# A nanobody against the strand face of a SiaC family protein

An exposed face of β-strands poses an awkward chemical problem: hydrophobic side chains lie beside charged and polar groups, and a binder has to cover the former without stranding the latter away from water. Here that face belonged to a SiaC family regulatory phosphoprotein domain-containing protein from unclassified Candidatus Cloacimonadota, and the binder was a 114-residue nanobody.

Target sequence: MEPYILTATKYTPYIELDLNMGTLKIIGDSYPENALELYQPLFTKIDVYFAEKIQILDIYLQIDYLNTSSSKMLIDFFTKLSEYFDKGNQISAIWKYPEDDEDYREQCMMFLEEAHFPYQLVGSAY

Starting nanobody: QVQLVESGGGLVQAGGSLRLSCAASGSILDVLRRGWYRQAPGKQRELVAAISFGGSTFYADSVKGRFTLSRDNAKNTVYLQMNSLKPEDTAVYYCNVVLENAYWGQGTQVTVSS

This is the structural model for those sequences.
Amino acid sequence: MEPYILTATKYTPYIELDLNMGTLKIIGDSYPENALELYQPLFTKIDVYFAEKIQILDIYLQIDYLNTSSSKMLIDFFTKLSEYFDKGNQISAIWKYPEDDEDYREQCMMFLEEAHFPYQLVGSAY
Amino acid sequence: QVQLVESGGGLVQAGGSLRLSCAASGSILDVLRRGWYRQAPGKQRELVAAISFGGSTFYADSVKGRFTLSRDNAKNTVYLQMNSLKPEDTAVYYCNVVLENAYWGQGTQVTVSS
Repeated sequence: MEPYILTATKYTPYIELDLNMGTLKIIGDSYPENALELYQPLFTKIDVYFAEKIQILDIYLQIDYLNTSSSKMLIDFFTKLSEYFDKGNQISAIWKYPEDDEDYREQCMMFLEEAHFPYQLVGSAY
Repeated sequence: QVQLVESGGGLVQAGGSLRLSCAASGSILDVLRRGWYRQAPGKQRELVAAISFGGSTFYADSVKGRFTLSRDNAKNTVYLQMNSLKPEDTAVYYCNVVLENAYWGQGTQVTVSS
């Protein structure tokens, strides 16, 4: 099974979904013209992945900016992940953010505060 | 950079036990996952057992109840206790750490004879 990979652009993040590993990476800024077009194929693959048996998915996020439409897609995604977690799937996330940006850290927490799966926000120098 | 050193593989009769160890060198803070994969000849590498940063463990159905993953954070080491081994457990076992990227050990052969 080959990974699903979208290379980063100026306006869209690098995305790598490796279902053989059970890992997801999203790295870079997200302000696409069409967030649904960018994210829906990824979400559909994840829905299929969780459909038949208990699975593991570990998620790495390094996103410094999300426009409003991307934010909405990510909130909906985290809600869906919480539903999968409640069914017994093993899901966890690490979100790395610039260590000197407390306002952004608070924004990340707003995405994660209702998550049912374990998560960690990590300040880093990058 | 993370370097992984595996030990504990070998030849064992069916029903026997082995304990694999994987020591990590370098900084391994903020890892998503540490675990074990295996690959038998002609098959794809498959997840055997994993432990996430929060301590939750995951096991493949084929090993659940027989294999136990544990972690010693002070030694940067994970262990895979393999009990009630079967011939179908024969494979090269790979230690794995996931951060932003995945890191792999060289692999250790486990052979279970009938």

The structures and the effects described here were all predicted by computer, and none was measured. Numbering runs sequentially along each chain, without an antibody scheme.

At the start, CDR1 lay over the target's D58 and Y60, CDR2 covered the stretch around Q90 and P118, CDR3 reached K25, and the framework met M21. A script chose the changes, building each mutant on the best design so far, the incumbent.

## CDR1 and the strand bearing D58

The first change was R33→H. The binder's arginine had formed a salt bridge with target D58, leaned on I56 and hydrogen-bonded to the backbone of M21 and G22. The change left the predicted hold on the target looser than the incumbent's. Histidine still lay against I56 and hydrogen-bonded to D58, but the salt bridge and backbone bonds were gone, as was a bond from binder S56 to target Q90. It probably lacked the necessary reach and charge.

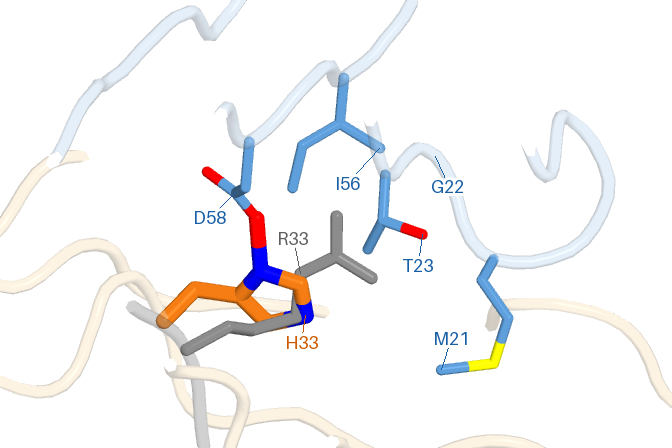
R33→H near target M21, G22, I56 and D58, with the old side chain gray, the new one orange and the target's residues blue. Only one of the repeated predictions is pictured each time, with dashes for its possible hydrogen bonds; the description keeps to bonds found in a majority of the models.

R33→N came paired with F53→Y, in CDR2, where the phenylalanine had covered target S92 to I94 and P118 to Q120. When the binder carried both, its predicted affinity fell sharply. No reliable pose emerged. Losing the salt bridge was a plausible cause, although the added hydroxyl could not be cleared of blame.

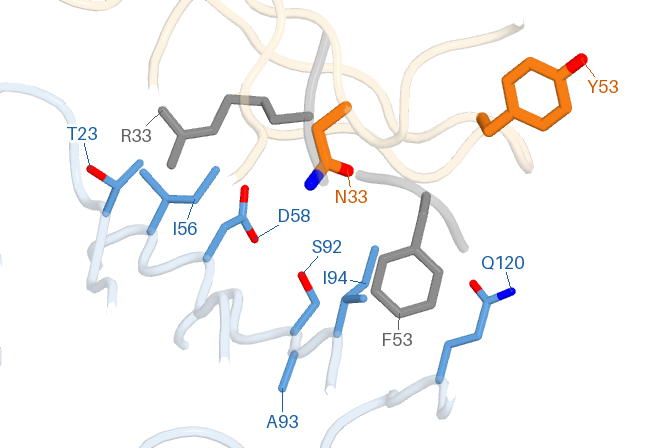
R33→N and F53→Y, superposed on the incumbent's pose, with target I56, D58, S92, I94 and Q120.

## The rim around K25 and Y60

E100→V altered a CDR3 residue that rested on target Y60 and bonded to K25 through its backbone. Computed affinity afterwards stood about level with the incumbent's. Valine kept those contacts, so the carboxylate seemed dispensable at this stage. A salt bridge also appeared between binder D30 and target K96, with no net benefit.

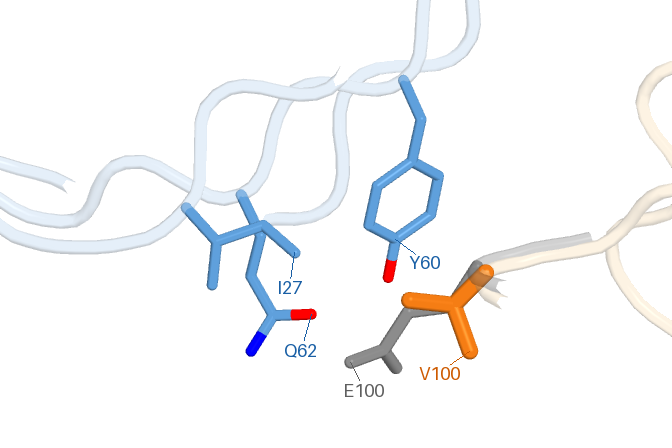
E100→V beside target I27, Y60 and Q62.

D30→W replaced a CDR1 aspartate that lay against target V122. With this change, predicted binding held roughly steady. Tryptophan spread over Y60 and I94 as well as V122, a reminder that covering more surface need not pay.

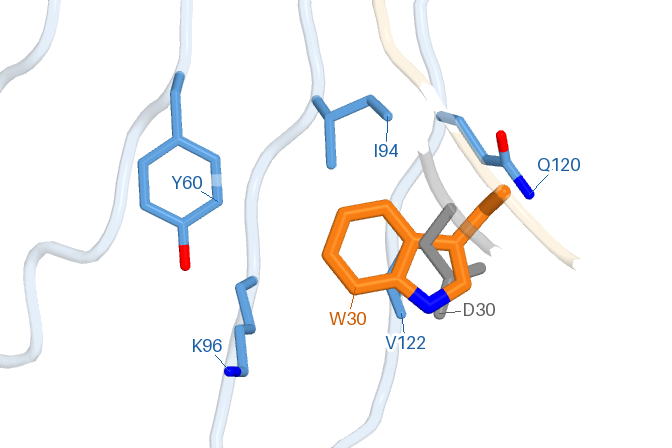
D30→W among target Y60, I94, K96 and V122.

The next mutant combined E100→G and N101→V, removing the side chain that lay on target Y60 and an asparagine that hydrogen-bonded to K25. Its modelled interaction lost strength against the incumbent. Glycine retained the backbone bond but left Y60 uncovered, and valine only grazed K25. Either loss could have contributed.

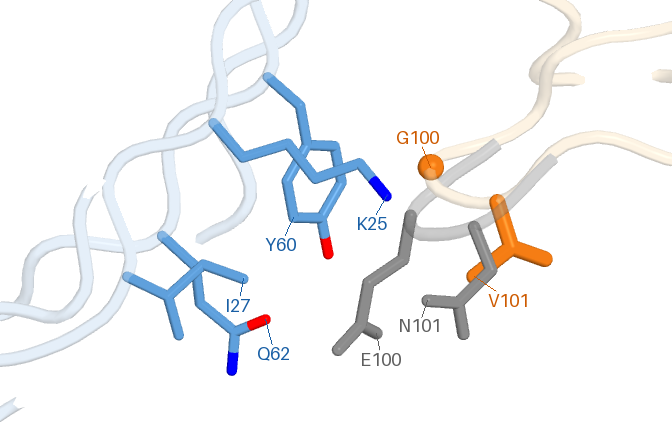
E100→G and N101→V near target K25, I27 and Y60.

## The central strands and their edge

L32→K and L99→M were made together. The binder's L32 had nestled among target D58, I59, Y60, A93 and I94, whereas L99 only brushed Y60. The pair left the predicted hold far looser, and the complex could not be modelled with confidence. I suspected the cost of burying lysine in a largely hydrophobic site, though neither change was tested alone.

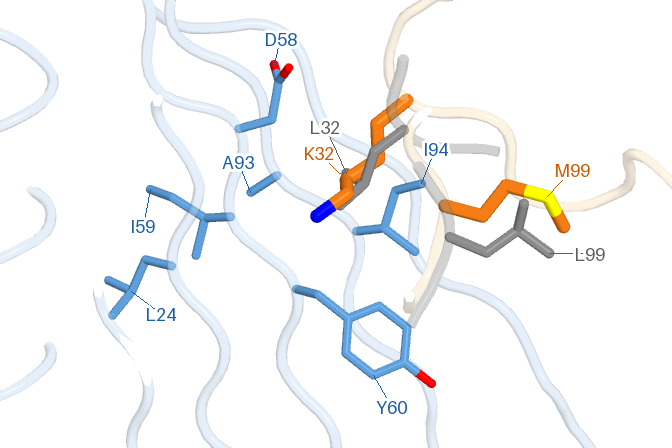
L32→K and L99→M, with target D58, I59, Y60, A93 and I94.

N96→K and E100→D changed a binder residue that skimmed target M21 and the glutamate that met K25 and Y60. With both in place, expected affinity stayed about the same. The pose shifted, however. The new lysine made a salt bridge to target D58 and a hydrogen bond to Y60, while the aspartate sat loosely near I94, K96, Q120 and V122. Binder L32 slid from D58 and I59 toward S92, P118 and Q120, and D30 left V122. Gains and losses apparently cancelled.

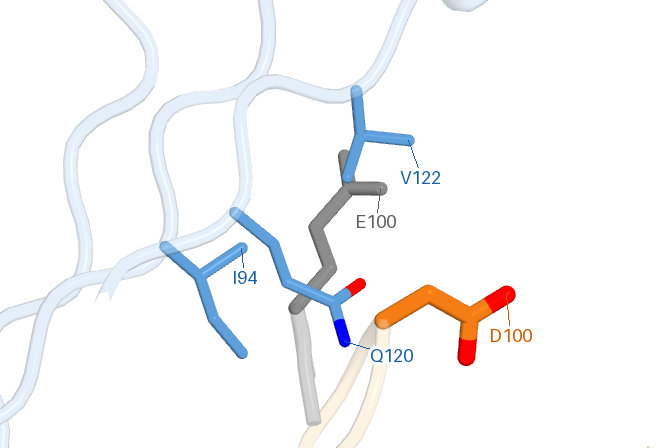
E100→D near target I94, Q120 and V122, with the old binder superposed on the new pose.

## CDR2 and the patch around Q90

F58→A removed a binder ring that lay across target I54, Q55, I56 and Q90, at a position whose backbone also bonded to Q90. Predicted affinity then stood below the incumbent's. Alanine scarcely reached I56 and Q90, and the backbone bond vanished, suggesting that the ring both covered the isoleucines and steadied its own strand.

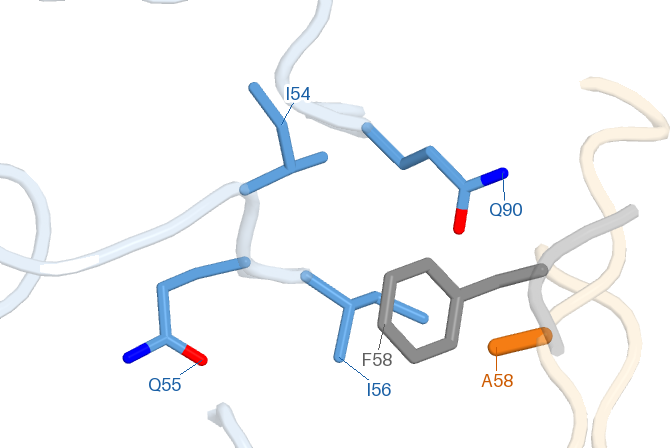
F58→A over target I54, Q55, I56 and Q90.

Next door, T57→H exchanged a threonine that made only glancing contact with target Q90. Computed binding was essentially unchanged. Histidine was just as peripheral, which probably explained the tolerance.

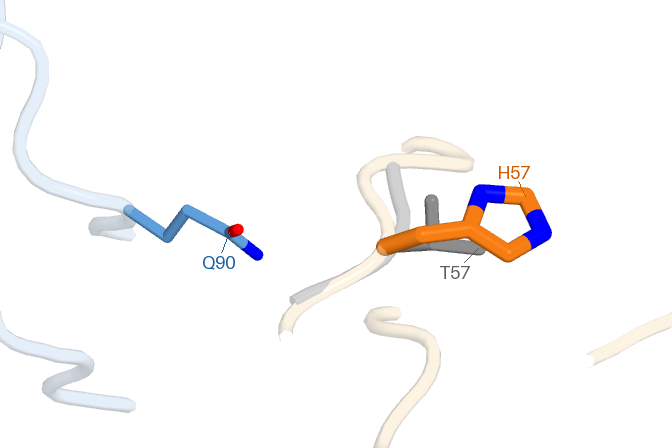
T57→H beside target Q90.

## Around D58 and Y60

R33→I again replaced the arginine that linked target D58 and I56 with the backbone of M21 and G22. The predicted interaction lost a great deal of strength, and no trustworthy pose was found. Unlike histidine, isoleucine could offer D58 no side-chain hydrogen bond, and may have shielded the carboxylate from water without compensation.

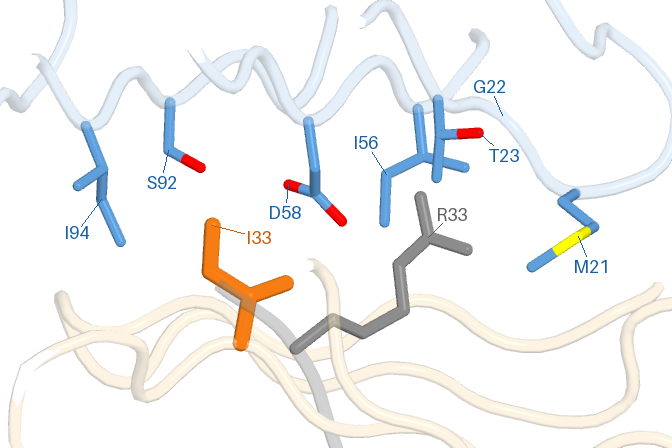
R33→I with target M21, G22, I56 and D58.

L99→Q changed the CDR3 leucine at the fringe of target Y60. It left the modelled hold tighter, and this mutant became the incumbent. Glutamine touched Y60 no more than leucine had, but binder D30 gained a salt bridge to target K96. The same bridge had accompanied E100→V without benefit, so the contacts did not fully explain the gain.

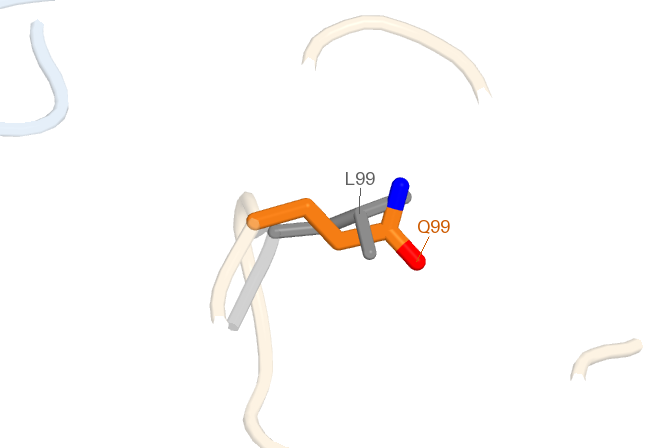
L99→Q, with no target residue close enough to be drawn.

E100→G was now tried alone, removing the side chain that rested on target Y60. Predicted affinity fell relative to the new incumbent. The backbone bond to K25 survived but the Y60 contact did not, and glycine may also have made the loop too flexible.

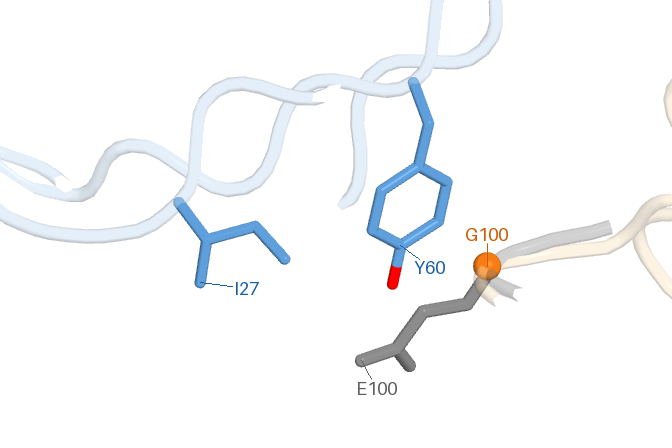
E100→G near target I27 and Y60.

## The margins at Q90 and M21

S56→V and N96→D altered binder residues that, in this incumbent, just brushed target Q90 and M21 respectively. Computed affinity after the pair stood below the incumbent's. Both replacements remained marginal to the interface, so the contacts gave no explanation and neither change could be singled out.

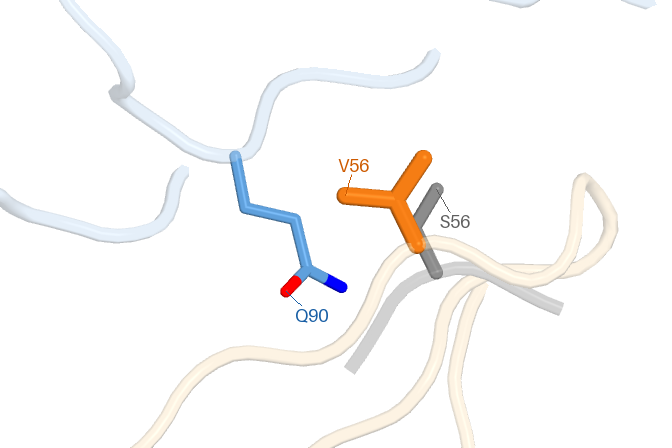
S56→V beside target Q90.

## The strands on either side of Y60

L32→R replaced the leucine seated between target D58 to Y60 and A93 and I94. With arginine there, predicted binding weakened. It kept most of those contacts and added hydrogen bonds to the backbone of L24 and D58, but lost A93. The new bonds presumably did not repay the burial of a charge.

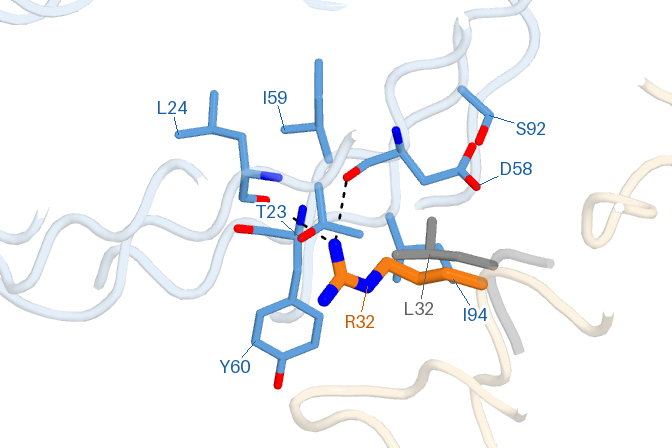
L32→R among target L24, D58, I59, Y60 and I94.

E100→F put a ring in place of the glutamate by target K25 and Y60. The modelled interaction lost strength against the incumbent. Phenylalanine kept the backbone bond and covered I27 as well as Y60, but binder N101 lost its hydrogen bond to K25. The bulk may have displaced the neighbouring asparagine.

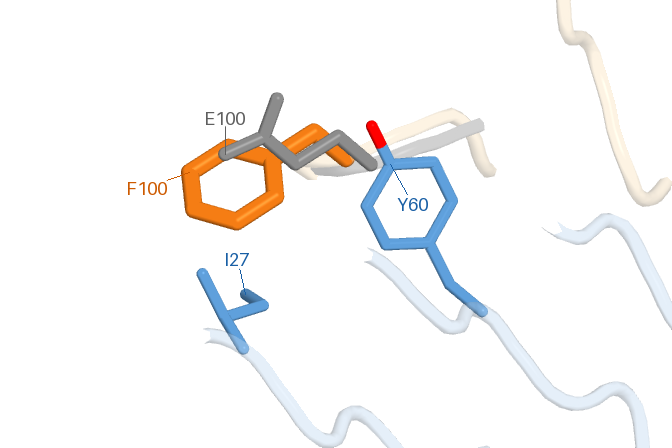
E100→F against target I27 and Y60.

## The loops at P118 and M21

G54→S added a side chain at a CDR2 position with no consistent target contact. This left the predicted hold tighter, and the change was kept alongside Q99. Serine settled against target P118, probably filling a small gap next to binder F53.

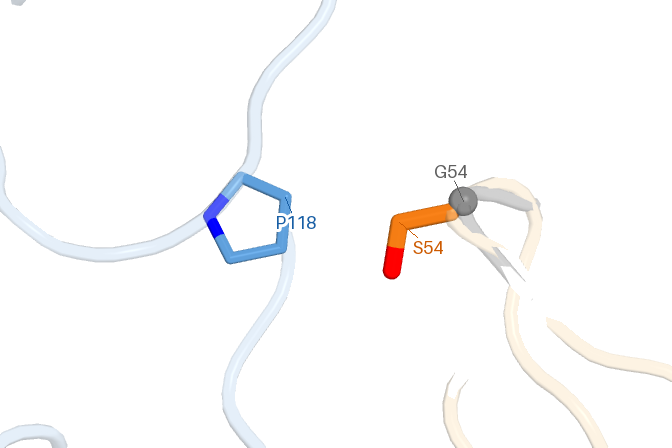
G54→S beside target P118.

L29→D and A102→L came together; the CDR1 leucine had no lasting target contact, and the CDR3 alanine only grazed target M21. Expected affinity rose, and both changes passed into the incumbent. D29 stayed clear of the target, L102 pressed against M21, and binder E100 gained a hydrogen bond to Y60. Better cover for the methionine was an attractive explanation, but the credit could not be divided.

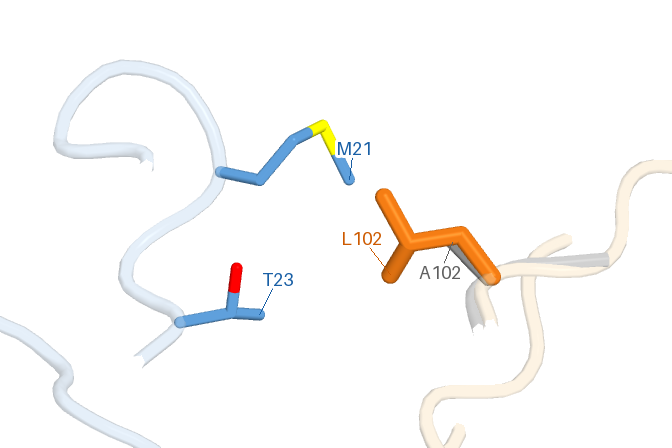
A102→L near target M21 and T23.

## The centre and rim of the sheet

L32→D and R33→I replaced both the leucine among target I59, Y60 and I94 and the arginine paired with D58. Predicted affinity stood far below the incumbent's, with no credible pose. R33→I had been very damaging by itself, so the aspartate's share was unknown, though an acid beside target D58 looked unfavourable.

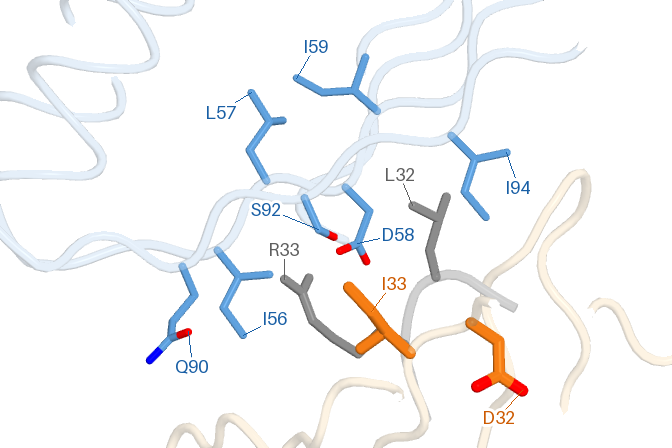
L32→D and R33→I, superposed on the incumbent's pose, with target I56, D58, I59 and I94.

E100→L replaced a glutamate that now touched target I27 and hydrogen-bonded to Y60, besides its backbone bond to K25. With leucine, computed binding weakened. The backbone bond and packing on Y60 remained, but the I27 contact and the hydrogen bond to Y60 went. As with phenylalanine, binder N101 let go of K25. Since valine had been tolerated earlier, shape may have mattered more here than charge.

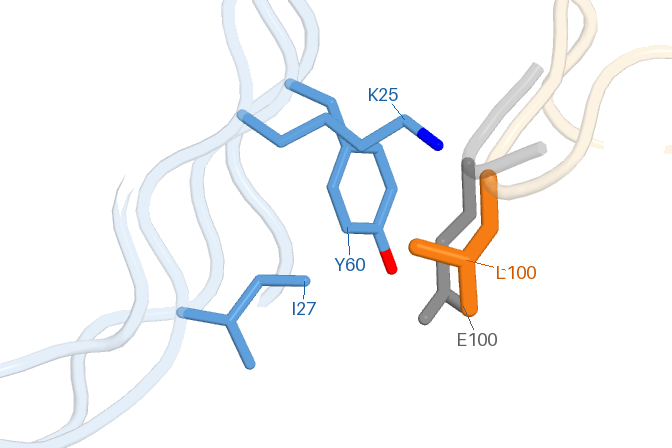
E100→L near target K25, I27 and Y60.

## The whole interface

The best design carried L29→D, G54→S, L99→Q and A102→L. It was predicted to bind far better than the starting nanobody, with a confidently modelled interface.

Final nanobody: QVQLVESGGGLVQAGGSLRLSCAASGSIDDVLRRGWYRQAPGKQRELVAAISFSGSTFYADSVKGRFTLSRDNAKNTVYLQMNSLKPEDTAVYYCNVVQENLYWGQGTQVTVSS

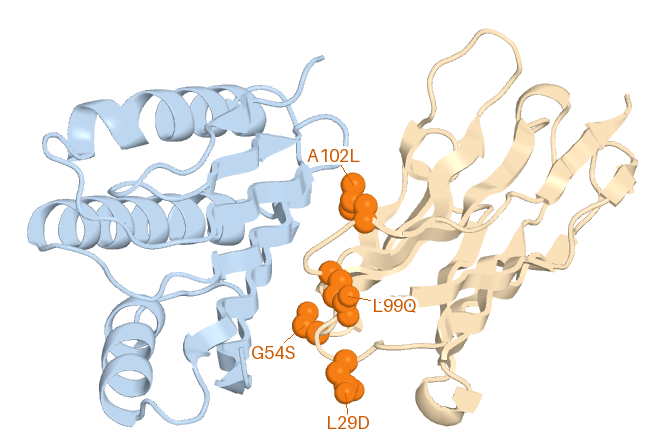
The final complex, with the target pale blue, the binder pale orange and the side chains that differ from the start as orange spheres.

The predictions favored a conserved centre: a hydrophobic leucine at binder position 32 among target I59, Y60, A93 and I94, and arginine at 33 to pair with D58. They favored a large aromatic at 58 over target I54 and I56, while F53, never changed alone, covered the patch from P118 to Q120.

At the rim, the preferred arrangement had binder E100 against Y60, N101 bonded to K25 and D30 paired with K96, although tryptophan had been tolerated at 30. The gains came at the edges, with a small serine at 54 against P118, a polar glutamine at 99, and the pairing of D29 with L102, the latter joining binder Y37 and W104 around target M21. The models argued against a charge at 32, any of the tested substitutes for R33, trimming F58, and either glycine or a bulky hydrophobe at 100.